The starting design was a nanobody that sat with its CDR1 and CDR2 mainly against a short helix of the target and its CDR3 reaching across to the neighbouring loops. The target was a putative Fe-S oxidoreductase from Desulfotignum phosphitoxidans.

Target: MALPLRKEPVKPGPCMKCGACCAFYSVALQDTDDDRGVPLDLIKGDRISGWFMKGTQAMSPRCAALEGAVGTRVTCAIYMARPGVCRDFPRSWENGRENPLCDRARMVYGLQPFSSH

Starting nanobody: QVQLVESGGGLVQAGGSLRLSCAASGSIGNILLMGWYRQAPGKERELVAAINNRGNTVYADSVKGRFTISRDNAKNTVYLQMNSLKPEDTAVYYCNFDARNLYGGDPVPESYWGKGTPVTVSS

Residues were numbered sequentially along each chain, without an antibody numbering scheme, and all mutations were in the binder. Every structure and effect described here came from computational prediction of the complex, and none was measured.

The helix presented target Arg104, Met107 and Val108, all touched by binder Leu33. Binder Asp98 formed a salt bridge with that arginine, while binder Arg100 lay among target Phe24, Met59 and Pro61.

Trial 1 applied p.Ala50Arg, p.Asn96Ile and p.Pro107Tyr to the starting design. Ala50 had rested on target Met107, Asn96 had grazed target Arg104, and Pro107 had lain along target Gln57, Ala58 and Met59. The variant ranked far worse. It had no reliable pose from which to read contacts, though a long, charged arginine may have fitted poorly where alanine met methionine.

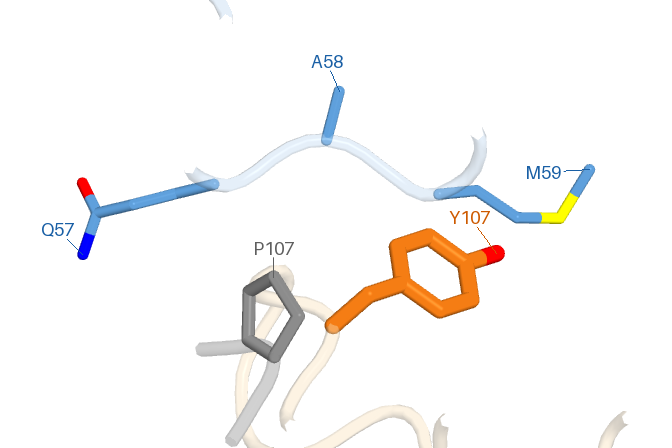
The p.Pro107Tyr mutation beside target Gln57, Ala58 and Met59, with the old side chain gray, the new one orange and target residues blue. Throughout, dashed lines are the polar contacts of just the one model drawn; the description keeps to bonds found in a majority of the models.

Trial 2 combined p.Leu33Ile, p.Asn96Tyr and p.Arg100Leu. Leu33 had covered the target helix, Asn96 had brushed target Arg104, and Arg100 had hydrogen-bonded to the backbone of target Phe24. The predicted effect was strongly negative, and the placement became uncertain. Leucine's side chain cannot donate that hydrogen bond, and isoleucine, branching nearer the backbone, may have matched the helix less well.

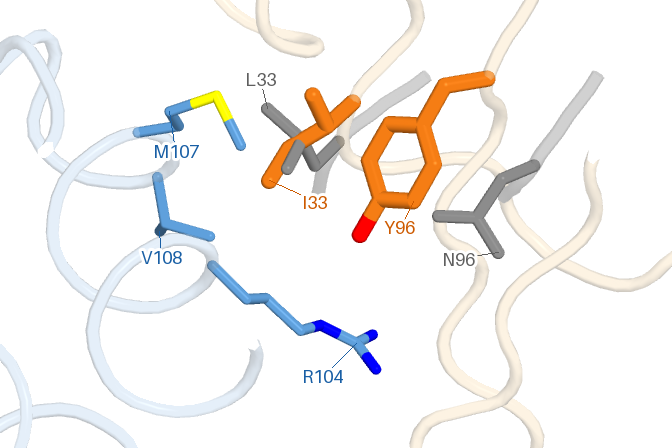
The p.Leu33Ile and p.Asn96Tyr mutations near target Arg104, Met107 and Val108.

Trial 3 introduced p.Asn30Gln, p.Asn52Ala and p.Arg100Tyr. Asn30 had only skimmed target Met59, whereas Asn52 and Arg100 had hydrogen-bonded to the backbones of target Val108 and Phe24, respectively. The modelled interface deteriorated. No dependable pose emerged, but alanine lacks the amide that had tied CDR2 to the helix, which was one plausible cost.

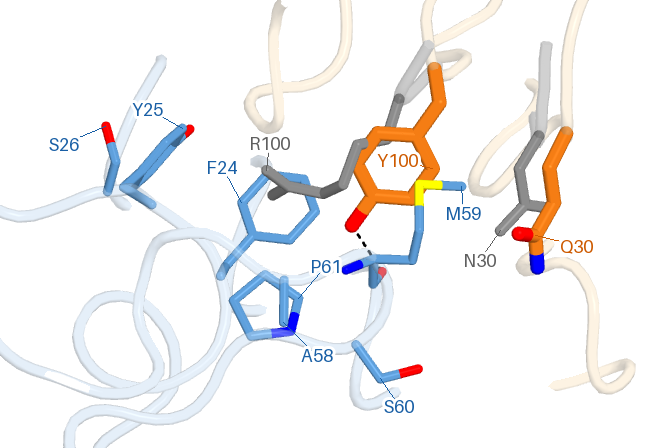
The p.Arg100Tyr and p.Asn30Gln mutations near target Phe24, Met59 and Pro61.

Trial 4 made p.Leu33Trp, p.Asn52Gln and p.Arg100Asn. Leu33 and Asn52 had both leaned on target Val108, and Arg100 had spanned target Phe24, Met59 and Pro61. This design was expected to be a much weaker binder and could not be placed reliably. Tryptophan may have crowded the helix, while the longer glutamine and shorter asparagine may have missed the old backbone partners.

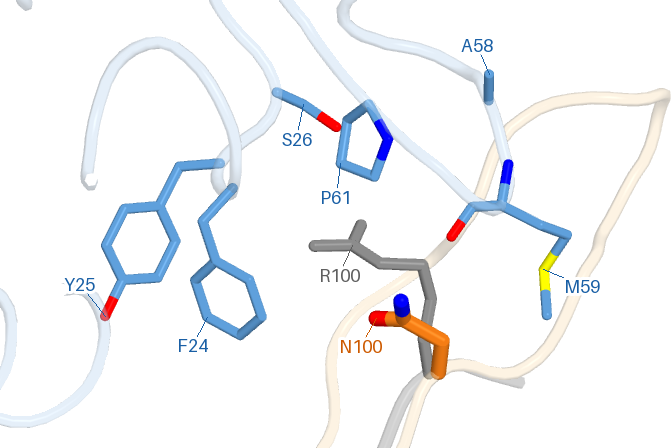
The p.Arg100Asn mutation near target Phe24, Met59 and Pro61, with the variant laid onto the earlier pose.

Trial 5 tested p.Leu33Val, p.Asp98Ala and p.Arg100Leu. Leu33 had packed against the helix, Asp98 had paired with target Arg104, and Arg100 had bonded to target Phe24. The set was predicted to be strongly deleterious, leaving no trustworthy pose. Shortening a central hydrophobic side chain while removing both charged groups probably gave up too much at once.

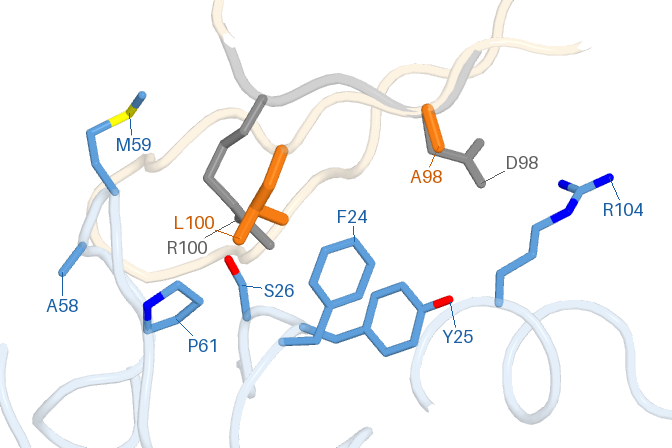
The p.Arg100Leu and p.Asp98Ala mutations near target Phe24, Met59 and Arg104, with the variant laid onto the earlier pose.

Trial 6 brought together p.Val58Glu, p.Asp98Met and p.Leu102His. Val58 had touched target Met107 and Gln112, Asp98 had engaged target Arg104, and Leu102 had rested on target Met59. The variant ranked worse, with its orientation unresolved. The salt bridge could no longer form, and charged or polar groups beside the methionines may have added a penalty.

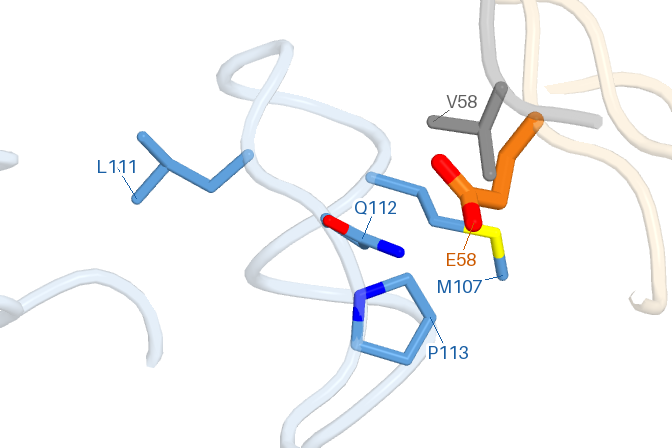
The p.Val58Glu mutation near target Met107, Gln112 and Pro113.

Trial 7 paired p.Leu33Phe with p.Asn52Met. Both original residues had contacted target Val108, and Asn52 had also bonded to its backbone. The modelled interface deteriorated sharply and no convincing arrangement was found. Extra hydrophobic bulk apparently could not replace a fitted leucine and a hydrogen-bonding amide, although their separate contributions remained unknown.

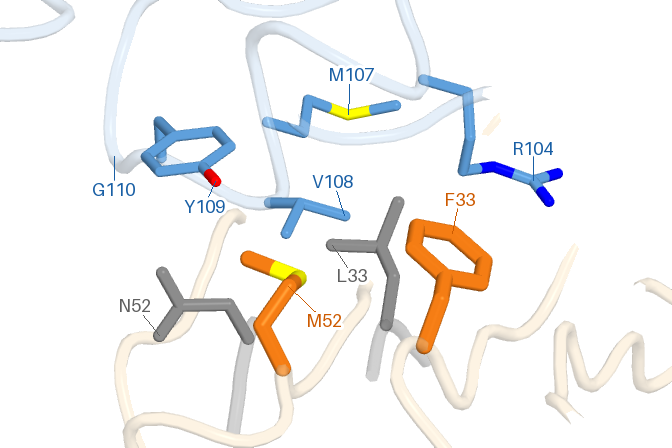
The p.Leu33Phe and p.Asn52Met mutations against target Arg104, Met107 and Val108.

Trial 8 comprised p.Asp98Ile and p.Arg100Tyr. Asp98 had supplied the salt bridge to target Arg104, and Arg100 had touched target Phe24, Met59 and Pro61. The pair was predicted to be roughly neutral, so the starting design was retained. Ile98 packed on target Arg104, Tyr100 lay against target Met59 and bonded to its backbone, and binder Pro109 gained contact with target Phe24. Binder Leu33 lost target Arg104, and binder Leu102 and Pro107 lost target Met59. Gains and losses seemed to balance, suggesting that neither original charge was indispensable.

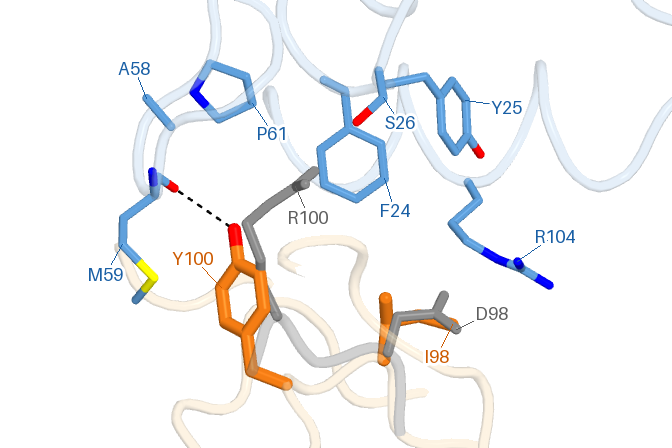
The p.Arg100Tyr and p.Asp98Ile mutations near target Phe24, Met59 and Arg104.

Trial 9 applied p.Asn30Arg and p.Pro107Trp. Asn30 had scarcely reached target Met59, and Pro107 had lain along target Gln57, Ala58 and Met59. The variant ranked better and became the best design so far. Arg30 packed on target Met59 and hydrogen-bonded to its backbone and to target Ser60. Trp107 kept the packing on target Ala58 and Met59 and added a backbone-to-backbone hydrogen bond with target Gln57, perhaps helped by the backbone NH that proline lacks.

Nearby, binder Asp106 met target Gln57 and binder Arg100 bonded to the backbone of target Thr56, while Arg100 and Leu102 left target Met59. A firmer hold on this loop probably explained the gain, which belonged to the pair jointly.

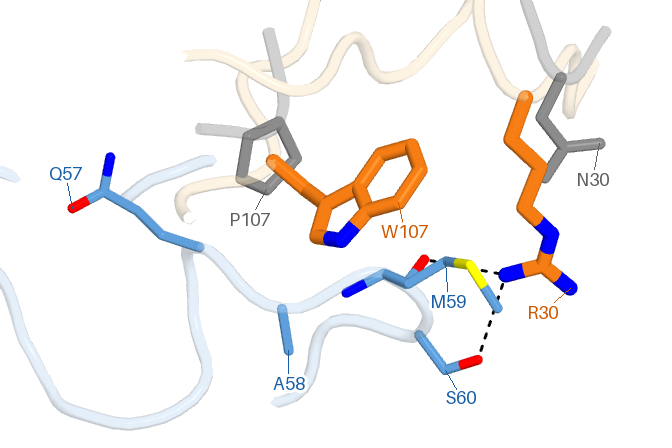
The p.Pro107Trp and p.Asn30Arg mutations around target Gln57, Ala58, Met59 and Ser60.

Trial 10 added p.Leu32Val, p.Pro109Leu and p.Ser111Asp to that design. Leu32 had touched target Phe24 and Val108, Pro109 had rested on target Tyr25 and Ser26, and Ser111 was by then only grazing target Arg104. The predicted effect was positive, and all three were carried forward. Asp111 joined binder Asp98 in salt-bridging target Arg104, Leu109 packed on target Phe24 and Tyr25, and Val32 kept only target Phe24. Binder Arg100 traded its backbone bonds to target Thr56 and Ala58 for packing on Phe24 and Met59. The added charge pairing and cover for the aromatic rings plausibly outweighed the losses.

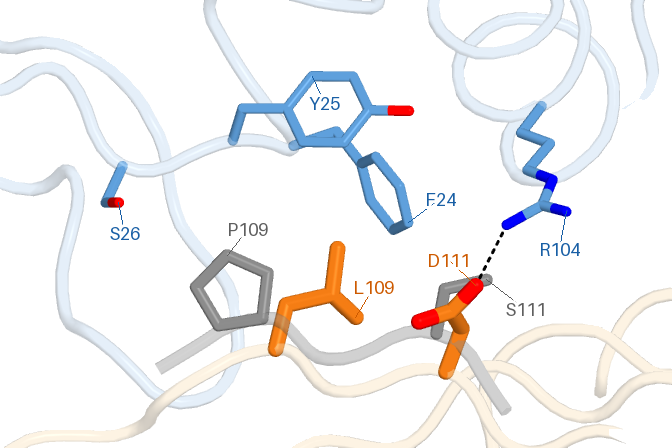
The p.Pro109Leu and p.Ser111Asp mutations near target Phe24, Tyr25 and Arg104.

Trial 11 made p.Leu33Arg, p.Asn56Ile and p.Arg100Tyr in the best design so far. Leu33 had sat on the helix, Asn56 on target Gly110, and Arg100 among target Phe24, Met59 and Pro61. A much weaker binder was expected from this combination, which had no settled pose. Since Tyr100 had been tolerated in trial 8, a likelier culprit was Arg33, which would bring positive charge onto a greasy patch beside target Arg104.

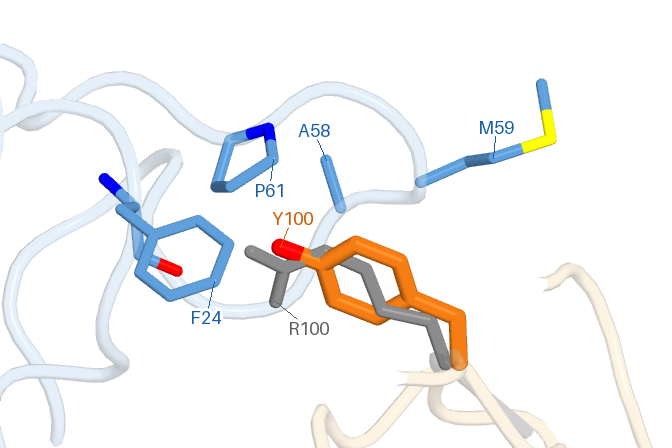
The p.Arg100Tyr mutation near target Phe24, Met59 and Pro61, with the variant laid onto the earlier pose.

Trial 12 introduced p.Val32Phe, p.Asn53Asp and p.Val58Gln. Val32 had touched target Phe24, Asn53 had lacked a steady partner, and Val58 had packed on target Met107, Gln112 and Pro113. The modelled interface improved, making this the best design so far. Phe32 reached target Phe24, Pro61 and Val108, Gln58 kept only target Met107, and Asp53 still had no lasting contact. Binder Arg100 exchanged packing on target Phe24 and Met59 for hydrogen bonds to target Ser26 and the Thr56 backbone. A ring filling the space between helix and loop was the most evident explanation, though it was not tested alone.

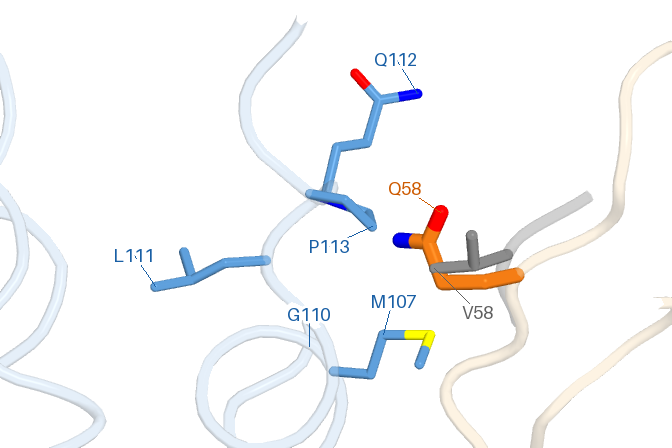
The p.Val58Gln mutation near target Met107, Gln112 and Pro113.

Trial 13 combined p.Asn52Arg, p.Arg100Asn and p.Leu109Phe. Asn52 had bonded to the backbones of target Met107 and Val108, Arg100 to target Phe24, Ser26 and Thr56, and Leu109 had covered target Phe24 and Tyr25. The result ranked far worse and lacked a credible pose. Swapping a short polar side chain for a long one, and a long for a short, probably disrupted both hydrogen-bonding sites.

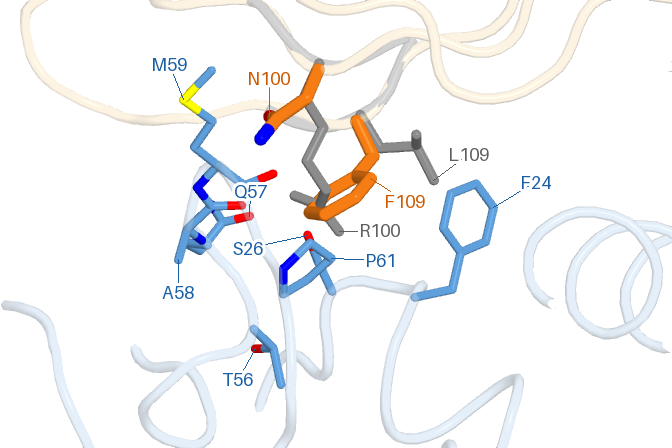
The p.Arg100Asn and p.Leu109Phe mutations near target Phe24, Ser26 and Thr56, with the variant laid onto the earlier pose.

Trial 14 tested p.Leu33Asp, p.Asn96Phe and p.Asp98Gly. All had neighboured target Arg104: Leu33 by packing that extended to target Met107 and Val108, Asn96 faintly, and Asp98 through its salt bridge. These mutations were predicted to be strongly deleterious. Asp33 formed its own salt bridge with target Arg104 and kept Met107 but lost Val108, while Phe96 and Gly98 hardly touched the arginine. Binder Leu47 left target Met107, and binder Arg100 regained target Met59 but lost its bonds to Ser26 and Thr56. Relocating the salt bridge apparently could not pay for putting a charge into the hydrophobic centre.

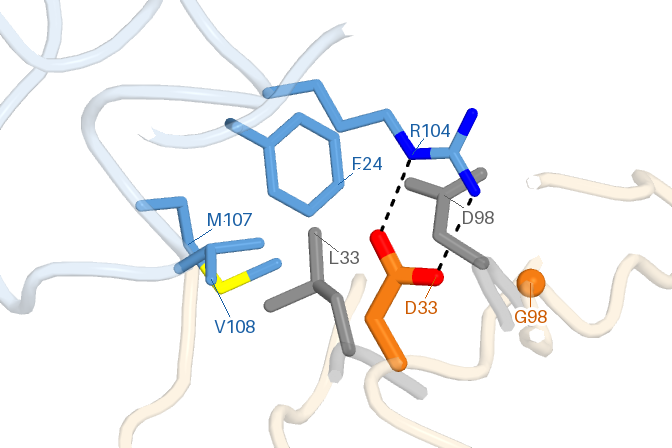
The p.Leu33Asp and p.Asp98Gly mutations near target Arg104, Met107 and Val108.

Trial 15 paired p.Arg30Phe with p.Arg100Leu. Arg30 had hydrogen-bonded to target Met59 and Ser60, and Arg100 to target Phe24, Ser26 and Thr56. The predicted effect was strongly negative, with no reliable placement. Neither replacement side chain could form hydrogen bonds, which suggested that these loops needed polar partners as well as packing.

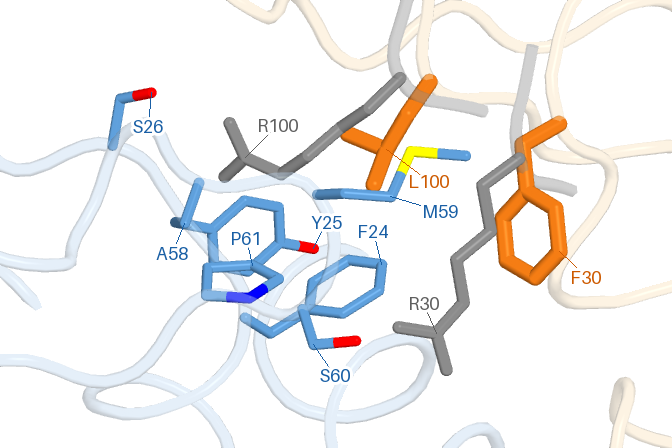
The p.Arg100Leu and p.Arg30Phe mutations near target Phe24, Ser26, Met59 and Ser60.

Trial 16 made the reversions p.Phe32Val and p.Gln58Val, keeping Asp53. Phe32 had bridged target Phe24, Pro61 and Val108, and Gln58 had touched target Met107. The variant ranked worse. Val32 held only target Phe24, while Val58 recovered target Gln112 and Pro113. Binder Arg30 lost its bond to the target Met59 backbone. Binder Arg100 took up that backbone and packed on target Phe24 and Met59, abandoning Ser26 and Thr56. The gain in trial 12 therefore seemed to need Phe32, Gln58 or both, and Asp53 alone did not sustain it.

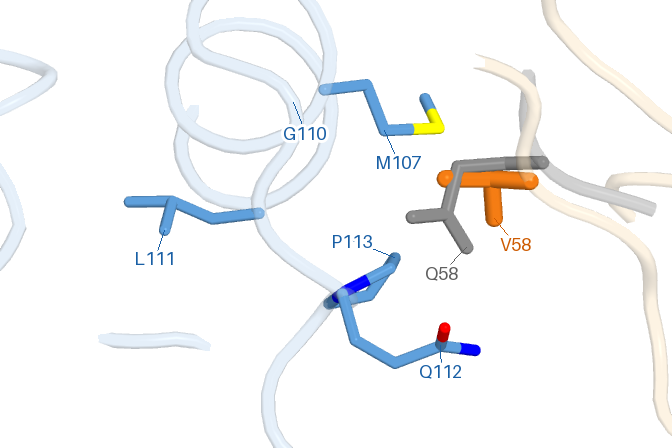
The p.Gln58Val mutation near target Met107, Gln112 and Pro113.

The best design overall came from trial 12 and carried p.Asn30Arg, p.Leu32Phe, p.Asn53Asp, p.Val58Gln, p.Pro107Trp, p.Pro109Leu and p.Ser111Asp. It ranked far better than the start, and its interface was predicted with confidence.

Final nanobody: QVQLVESGGGLVQAGGSLRLSCAASGSIGRIFLMGWYRQAPGKERELVAAINDRGNTQYADSVKGRFTISRDNAKNTVYLQMNSLKPEDTAVYYCNFDARNLYGGDWVLEDYWGKGTPVTVSS

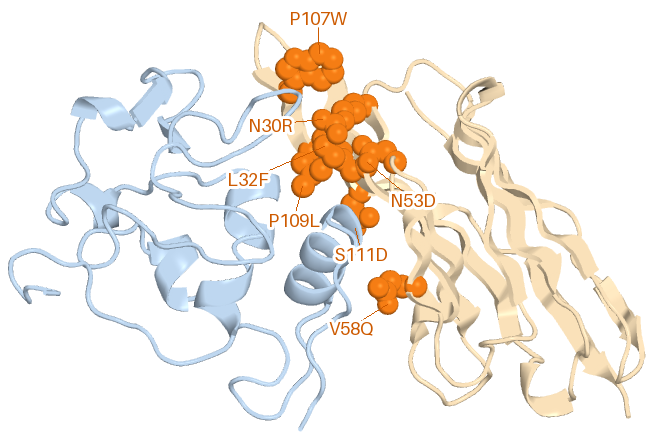
The whole final complex, with the target pale blue, the binder pale orange and the side chains that differ from the start as orange spheres.

Although mutations were always tested in groups, the predictions favored a hydrophobic centre ringed by polar contacts. On the helix, target Met107 and Val108 suited binder Leu33, supported by Leu47, Ala50 and Gln58, with Asn52 bonding to their backbone. Target Arg104 suited the carboxylates of binder Asp98 and Asp111, though isoleucine at 98 was tolerated alongside Tyr100. Around target Phe24, Tyr25 and Pro61, the favored design placed an aromatic ring at binder position 32 and leucine at 109. The target loops were best served by long hydrogen-bond donors, binder Arg30 and Arg100, and by binder Trp107, which offered both packing and a free backbone NH.

The predictions argued against replacing binder Leu33 or Asn52, since every variant that did so ranked lower. They also disfavored leucine or asparagine at binder position 100, and stripping the loops of their hydrogen-bonding partners in exchange for hydrophobic side chains.